User: The target is an Spx/MgsR family RNA polymerase-binding regulatory protein from Lactococcus: MIKIYLSGSCSSCRKAKKWLRKHHIEFEEINLSKDFMEKDDLIKILSLTENGFEDIIATRGKTYASLNYNFDELGLEKAFGLIQENPRLLKRPLIFDEDCLLIGFNEDGIRAFIPPEVRRIELRERLILV

The starting nanobody is: EVQLVESGGGLVQPGGSLRLSCAASGFTFEVSRMSWVRQAPGKGLEWVADILPINDKTYYVDSVKGRFTISRDNAKKSLYLQMNSLRAEDTAVYYCARVLPIFRYEFKIAHRGQGTLVTVSS

Predicted starting complex, target first:
């Protein structure tokens, strides 16, 4: 199941939802203005990032970005708490499933969520190293 | 700086057991997908086992299923591979790796250690 973390007035978030609906792709929407990020979802998102928290933390406002917060050094518990208290720290939308993450909206990137036609289950037990 | 340091390799007889360890630092271990990969003499890299950060869900290559167990200790930032009923074909250098999915069924090694040699011989 695809999940999308978003906020109500985010234009990229609206574009992502519109694109998914146009292509008849089911998704679960979590509005950060009304709901909190689940800890397991944060772990899953981070596991899909190349550079960890750096990839998903919005550096808007010098106060948050420049004030002695190296999220990758905080440990998961403290970083999760800060995100819960300050959901605007997160880039939006965050669109993900078991194997794919898209940060923000990109028409080429969101195509990764179109269901693949071939050999899904068989490959869970094989890792192709690149 | 990311570091992955494997240990626990050695010489063992067929049917024996070894436990490999990997000490991790320089990244958020508890949210990372981790793998053991191996390279037998004269061969390419082979994925062996994978452990996800959520629910510690595990996956194994068919040739080791039932014999090897991957596990993790997030508090110690450590990854383990318990290897039982070892066979000569398990002889390889074993690497601890942080892996990322690329697309669909492909994974890349983002970081790996220097490896630890396991030799299974009579």
């Amino acid at each position: 199941m695809i999940k999308i973390y978003l906020s109500g007035s985010c234009s990229s978030c609206r574009k992502a939802k519109k694109w998914l609906r146009k292509h008849h792709i089911e998704f679960e929407e979590i509005n950060l203005s009304k709901d909190f990020m689940e800890k397991d979802d944060l772990i899953k998102i981070l596991s899909l990032t190349e550079n960890g928290f750096e990839d998903i933390i919005a550096t808007r406002g010098k106060t948050y970005a420049s004030l002695n917060y190296n999220f990758d050094e905080l440990g998961l518990e403290k970083a999760f708490g800060l995100i819960q208290e300050n959901p605007r720290l997160l880039k939006r939308p965050l669109i993900f499933d078991e194997d794919c993450l898209l940060i923000g909206f990109n028409e080429d990137g969101i195509r990764a969520f179109i269901p693949p036609e071939v050999r899904r289950i068989e490959l869970r037990e094989r890792l192709i190293l690149v | 700086e990311v570091q992955l340091v494997e240990s626990g390799g050695g010489l063992v007889q067929p049917g024996g057991s070894l436990r490999l360890s990997c000490a991790a630092s320089g990244f958020t271990f508890e949210v990372s997908r981790m793998s053991w990969v191996r390279q037998a003499p004269g061969k390419g890299l082979e994925w062996v086992a994978d452990i996800l950060p959520i629910n510690d869900k595990t996956y194994y290559v068919d040739s080791v299923k039932g014999r090897f167990t991957i596990s993790r200790d997030n508090a110690k930032k450590s990854l383990y591979l318990q290897m039982n009923s070892l066979r000569a074909e398990d002889t390889a250098v074993y690497y601890c790796a942080r892996v990322l999915p690329i697309f669909r069924y492909e994974f890349k090694i983002a970081h790996r250690g220097q490896g630890t040699l396991v030799t299974v011989s009579s």

Where does it sit?

Expert: It covers the target helix carrying Ile43 and Leu48, the adjoining Glu50, and the tail around Leu127. Residues are numbered sequentially along each chain, without an antibody scheme. All structures and outcomes here are computed predictions about the interface, not measurements.

User: Call the best design so far the template. Would the p.Ile54Tyr mutant bind better or worse?

Expert: Neither; it is predicted to bind about the same. In CDR2, Ile54 rests against target Asp40, Ile43 and Lys44, while tyrosine keeps only the latter two. Elsewhere, binder Arg33 gains a salt bridge to target Asp99, and binder Trp47 leaves target Glu125. These changes may offset each other. The template stays.

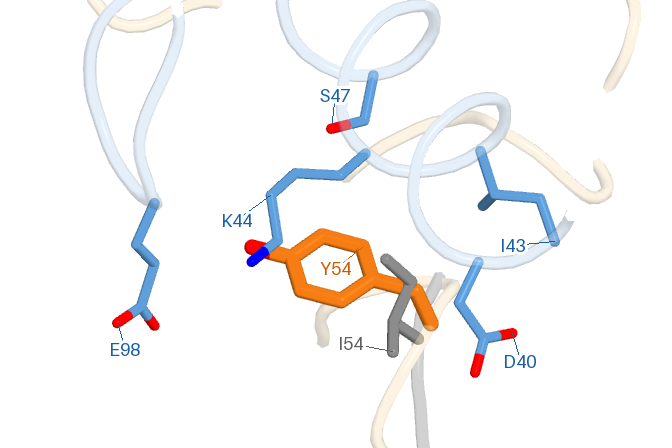
The p.Ile54Tyr replacement near target Asp40, Ile43 and Lys44, with the old side chain gray, the new orange and target residues blue. Dashes in these pictures mark polar contacts in a single prediction; a bond that most other predictions lack is treated as absent in the text.

User: Does p.Leu100Lys with p.Phe107Ile improve affinity?

Expert: No, predicted affinity drops sharply. In the template's CDR3, Leu100 touches target Glu50, while Phe107 lies against target Leu127 and pairs its backbone with Ile128 there. The mutant cannot be placed reliably, so its contacts are unknown, and neither replacement can be blamed alone.

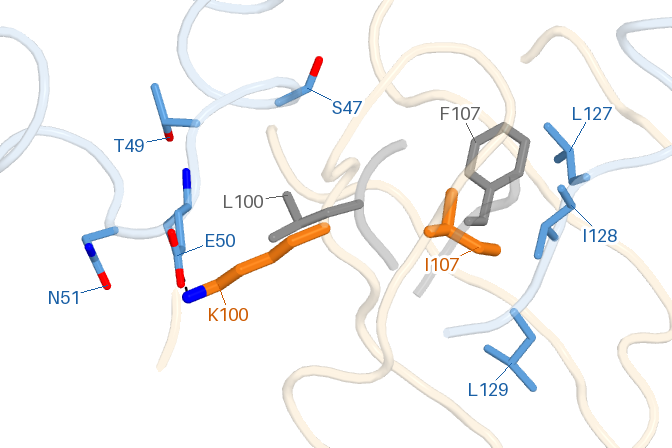
The p.Leu100Lys and p.Phe107Ile replacements near target Glu50, Leu127 and Ile128.

User: Should I worry that p.Leu100Ile might wreck binding?

Expert: No, it seems to leave predicted binding alone. Isoleucine touches target Glu50 as leucine does, consistent with their similar size and nonpolar character. The template keeps leucine.

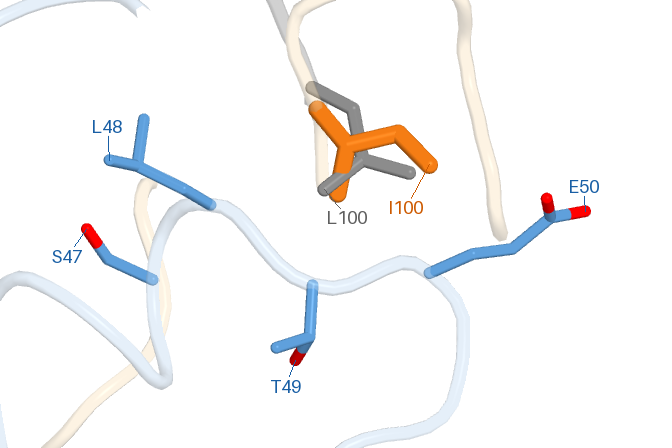
The p.Leu100Ile replacement beside target Leu48, Thr49 and Glu50.

User: Which binds more tightly, p.Thr28Val or the template?

Expert: The template, by a wide predicted margin. Thr28 in CDR1 only grazes target Asp72, and the mutant has no dependable binding orientation. Valine swaps a hydroxyl for a methyl, but the contacts do not explain so large a loss.

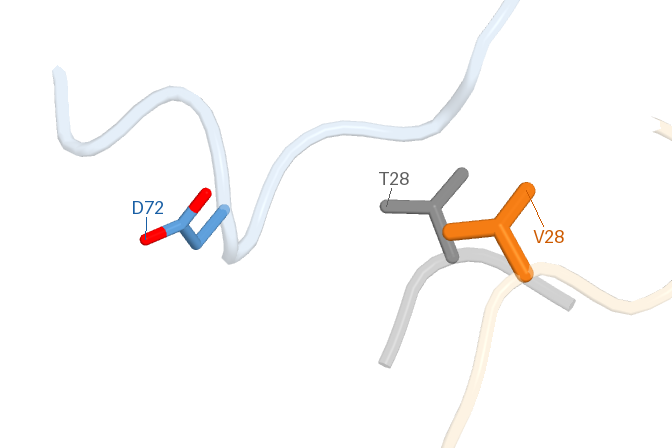
The p.Thr28Val replacement near target Asp72.

User: Would p.Ala110Leu bind better or worse than the template?

Expert: Better, in the prediction, so it becomes the template. Ala110 in CDR3 has no consistent target contact, whereas leucine reaches target Glu50, plausibly covering the nonpolar part of its side chain. The binder also shifts, its Arg33 gaining a salt bridge to target Asp99 and its Trp47 leaving target Leu127, so the benefit may not be purely local.

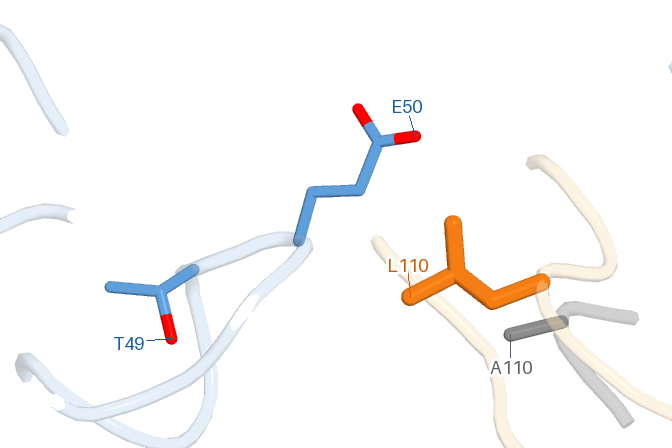
The p.Ala110Leu replacement beside target Thr49 and Glu50.

User: Does p.Ile54Val improve affinity?

Expert: Yes, predicted affinity improves, and the replacement is carried forward. In this template Ile54 contacts target Asp40 and Ile43; valine adds Lys44 on the same helix. Target Glu98 also gains a salt bridge with binder Lys57 and contact with binder Tyr59. The smaller side chain may let CDR2 settle closer.

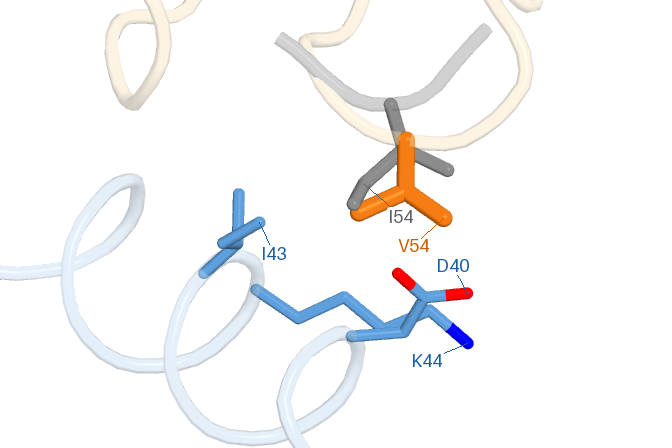
The p.Ile54Val replacement beside target Asp40, Ile43 and Lys44.

User: Is p.Tyr105Phe a cause for worry?

Expert: No, modelled binding is about the same. Tyr105 in CDR3 lies against target Arg119 and Glu122, while phenylalanine meets target Pro116, Arg120 and Ile121. The hydroxyl appears dispensable, and the template stays.

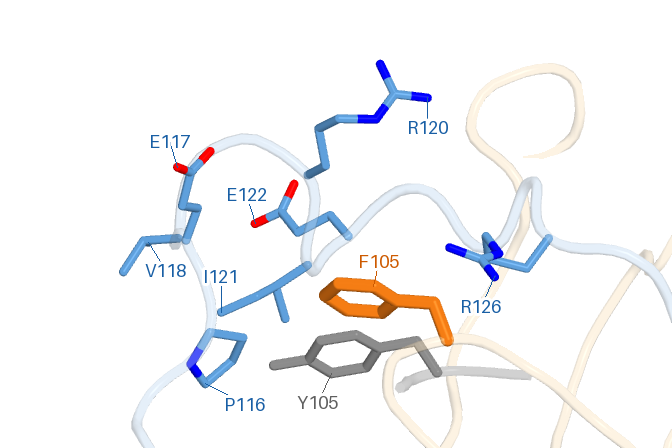
The p.Tyr105Phe replacement near target Pro116, Arg120 and Ile121.

User: Compare p.Tyr105Ala with the template: which binds more tightly?

Expert: Neither; the predictions look equivalent. Alanine gives up target Arg119 and Glu122 and touches target Leu123 instead. Even the ring seems to contribute little, though the template retains it.

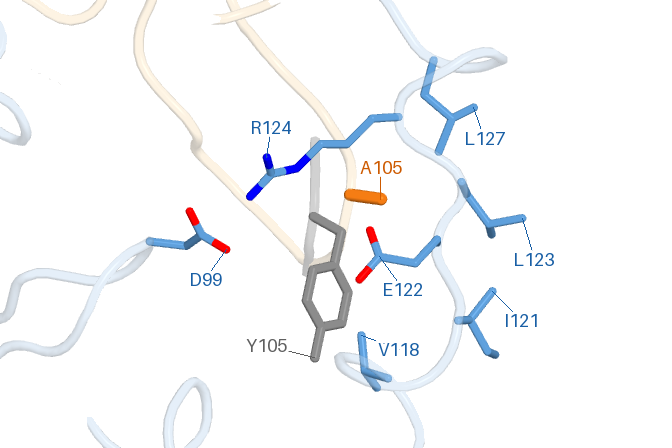
The p.Tyr105Ala replacement near target Glu122 and Leu123.

User: Would p.Pro101His with p.Lys108Met bind better or worse?

Expert: Far worse, the prediction says. In CDR3, Pro101 nestles against target Leu48 and Asp99, and Lys108 forms a salt bridge with target Glu50. The mutant yields no trustworthy arrangement. Losing proline's rigidity or lysine's charge could matter, but their effects cannot be separated.

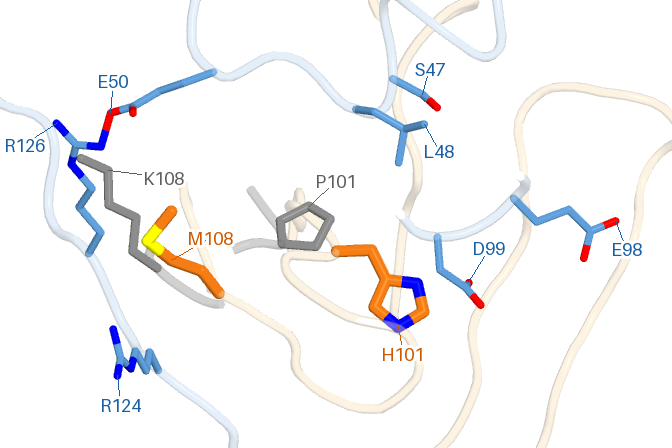
The p.Pro101His and p.Lys108Met replacements near target Leu48, Glu50 and Asp99.

User: Does p.Tyr59Phe raise affinity?

Expert: No, computed affinity drops. Tyr59 in CDR2 touches and hydrogen-bonds to target Glu98, whereas phenylalanine makes no lasting contact. Binder Leu52 and Lys57 lose their hold on that glutamate too, suggesting that the hydroxyl helps organize the whole cluster.

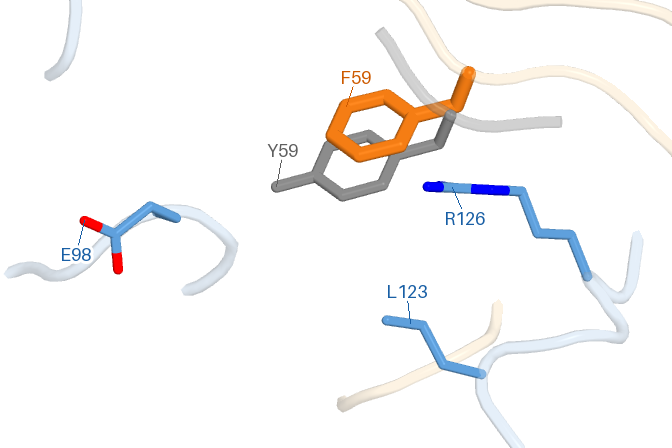
The p.Tyr59Phe replacement near target Glu98 and Arg126.

User: Should I worry about combining p.Leu100Val and p.Phe103Asn?

Expert: No, the pair is expected to enhance binding, and both join the template. In CDR3, Leu100 contacts target Leu48, Thr49 and Glu50, while valine keeps only Leu48. Binder Phe103 rests on target Ala112, while asparagine merely brushes target Asp99 and Cys100. Binder Arg104 gains contact with target Pro116. These contacts do not clearly explain the gain, and neither replacement earns the credit alone.

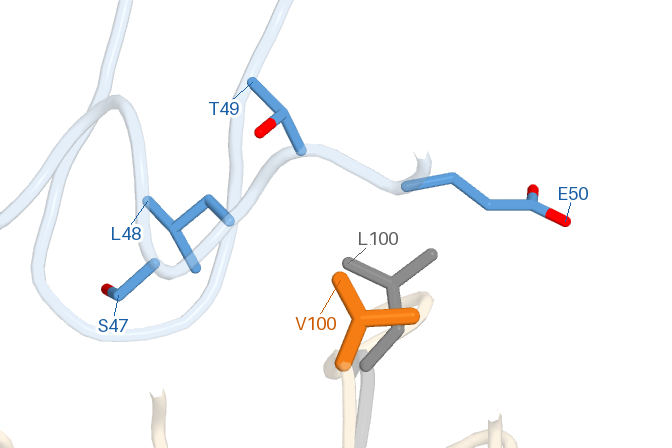
The p.Leu100Val replacement beside target Leu48, Thr49 and Glu50.

User: Which holds the target more tightly, p.Val31Phe or the template?

Expert: The template is predicted to. Val31 in CDR1 sits against a hydrophobic patch of target Ile43, Leu46 and Leu76. Phenylalanine keeps these, adding target Phe53 and a backbone hydrogen bond to target Ser47. The added contacts do not account for the loss; the ring may simply be too bulky.

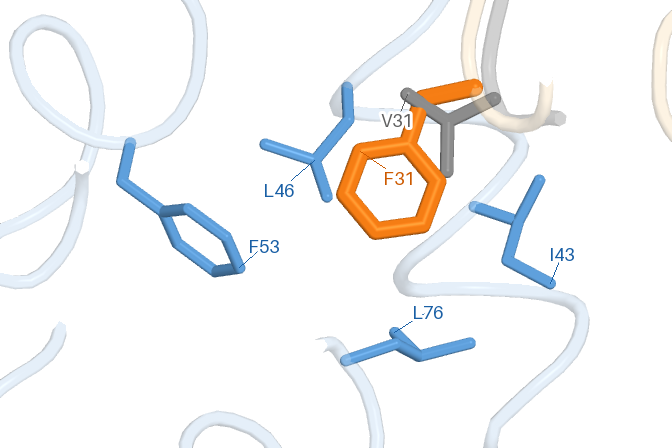
The p.Val31Phe replacement among target Ile43, Leu46, Phe53 and Leu76.

User: Would p.Lys57His with p.Val100Thr bind better or worse?

Expert: Far worse, as modelled. Lys57 in CDR2 forms a salt bridge with target Glu98, which the shorter, mostly neutral histidine hardly reaches. At binder position 100, threonine trades valine's packing against target Leu48 for a hydrogen bond to its backbone. Either change could be costly.

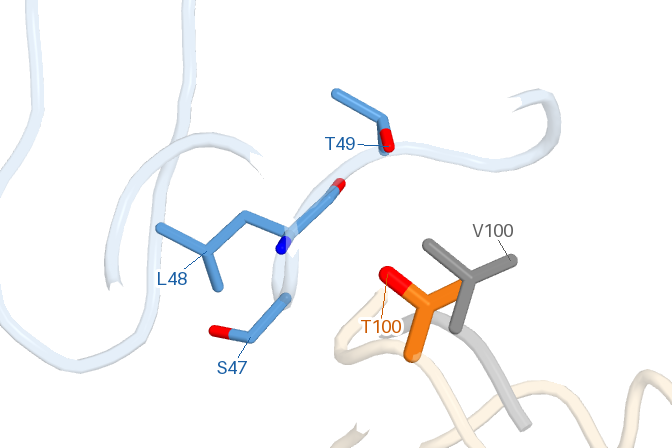
The p.Val100Thr replacement beside target Ser47, Leu48 and Thr49.

User: Does p.Glu106Gln improve affinity?

Expert: No, predicted affinity is steady. Glu106 in CDR3 lies against target Leu127 and Leu129; glutamine keeps only Leu127, while binder Arg104 gains a hydrogen bond to the backbone of target Ala112. The charge seems unnecessary beside these nonpolar partners. The template stays.

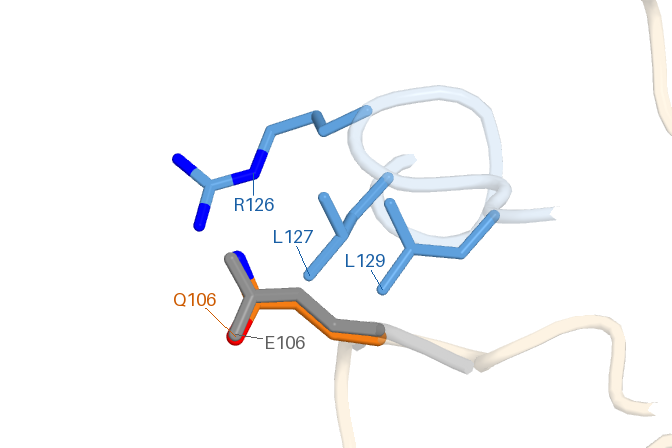
The p.Glu106Gln replacement near target Leu127 and Leu129.

User: Should I worry about p.Arg33Lys together with p.Leu110Asn?

Expert: Yes, binding is predicted to worsen greatly. Arg33 in CDR1 forms a salt bridge with target Asp99, albeit near the like-charged target Arg126; lysine only skims target Ser47. Binder Leu110 leans on target Glu50, whereas asparagine hydrogen-bonds to its backbone. The binder shifts, gaining contacts at target Leu76 and Leu129 but losing others at target Asp40, Glu98 and Ile128. Either replacement, or both, may be responsible.

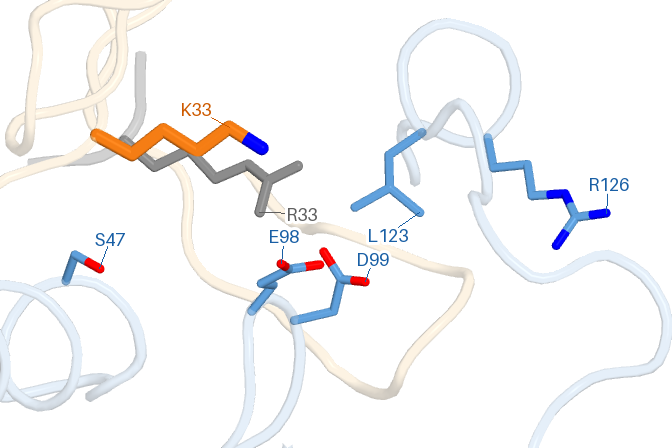
The p.Arg33Lys replacement near target Ser47, Asp99 and Arg126.

User: Between p.Val54Asn and the template, which binds more tightly?

Expert: The template does, by prediction. Binder Val54 fits against target Asp40, Ile43 and Lys44, while asparagine scarcely meets Asp40. Taken with isoleucine and tyrosine, this suggests that the helix tolerates bulk here but prefers a compact, nonpolar partner.

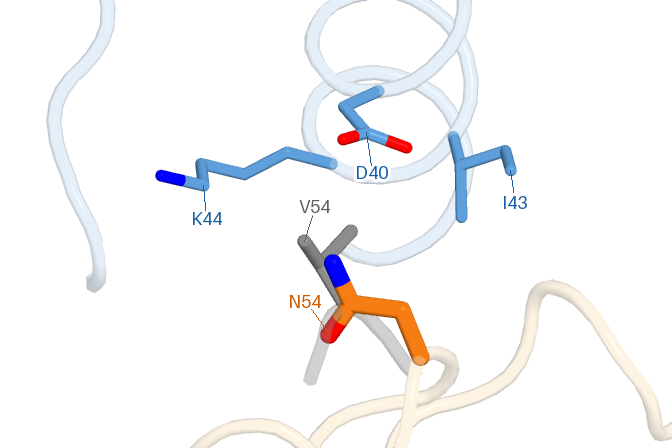
The p.Val54Asn replacement beside target Asp40, Ile43 and Lys44.

User: Would p.Tyr59His with p.Glu106Val bind better or worse?

Expert: Neither; predicted binding is about the same, so the template stays. Histidine loses tyrosine's packing but keeps a hydrogen bond to target Glu98, and valine keeps target Leu127 while losing Leu129. Given the loss with phenylalanine, hydrogen bonding may be what matters at binder position 59, although the second replacement clouds the comparison.

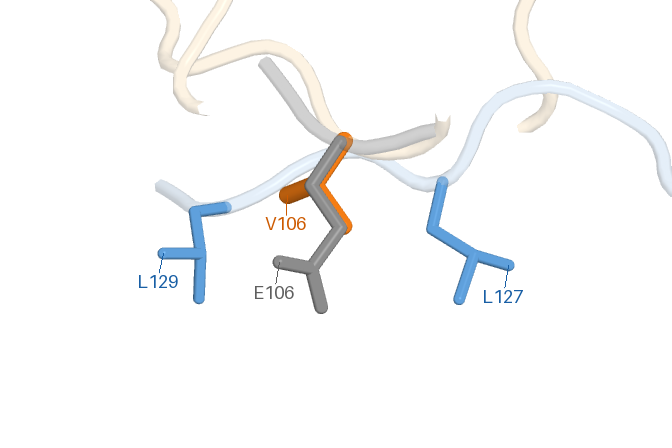
The p.Glu106Val replacement near target Leu127 and Leu129.

User: Which design ranks best overall?

Expert: The one carrying p.Ile54Val, p.Leu100Val, p.Phe103Asn and p.Ala110Leu, predicted to bind far better than the start through a confidently modelled interface: EVQLVESGGGLVQPGGSLRLSCAASGFTFEVSRMSWVRQAPGKGLEWVADILPVNDKTYYVDSVKGRFTISRDNAKKSLYLQMNSLRAEDTAVYYCARVVPINRYEFKILHRGQGTLVTVSS

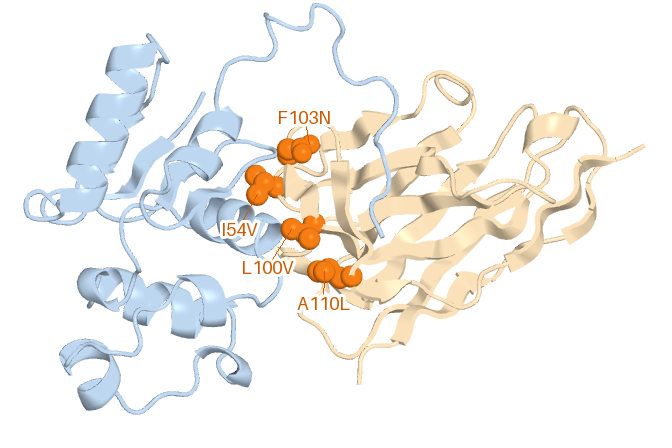
The whole final complex, with the target pale blue, the binder pale orange and side chains that differ from the start as orange spheres.

User: What does this target want from a binder?

Expert: The predictions favor compact nonpolar side chains at binder positions 31 and 54, against the target helix around Ile43, and leucine at 110 to reach target Glu50. Binder Val100 and Pro101 cover target Leu48, while binder Phe107 pairs its backbone with target Leu127 and Leu129.

The target's acidic residues appear to want polar partners, including a hydrogen-bonding side chain at binder position 59 for target Glu98. Binder Arg33, Lys57 and Lys108 form salt bridges with target Asp99, Glu98 and Glu50, respectively. They look worth keeping, though, like binder Pro101 and Phe107, they are replaced only in double mutants. Binder positions 105 and 106 are more forgiving.

The predictions argue against phenylalanine at binder positions 31 or 59, asparagine at 54, and valine at 28, even though threonine there hardly meets the target.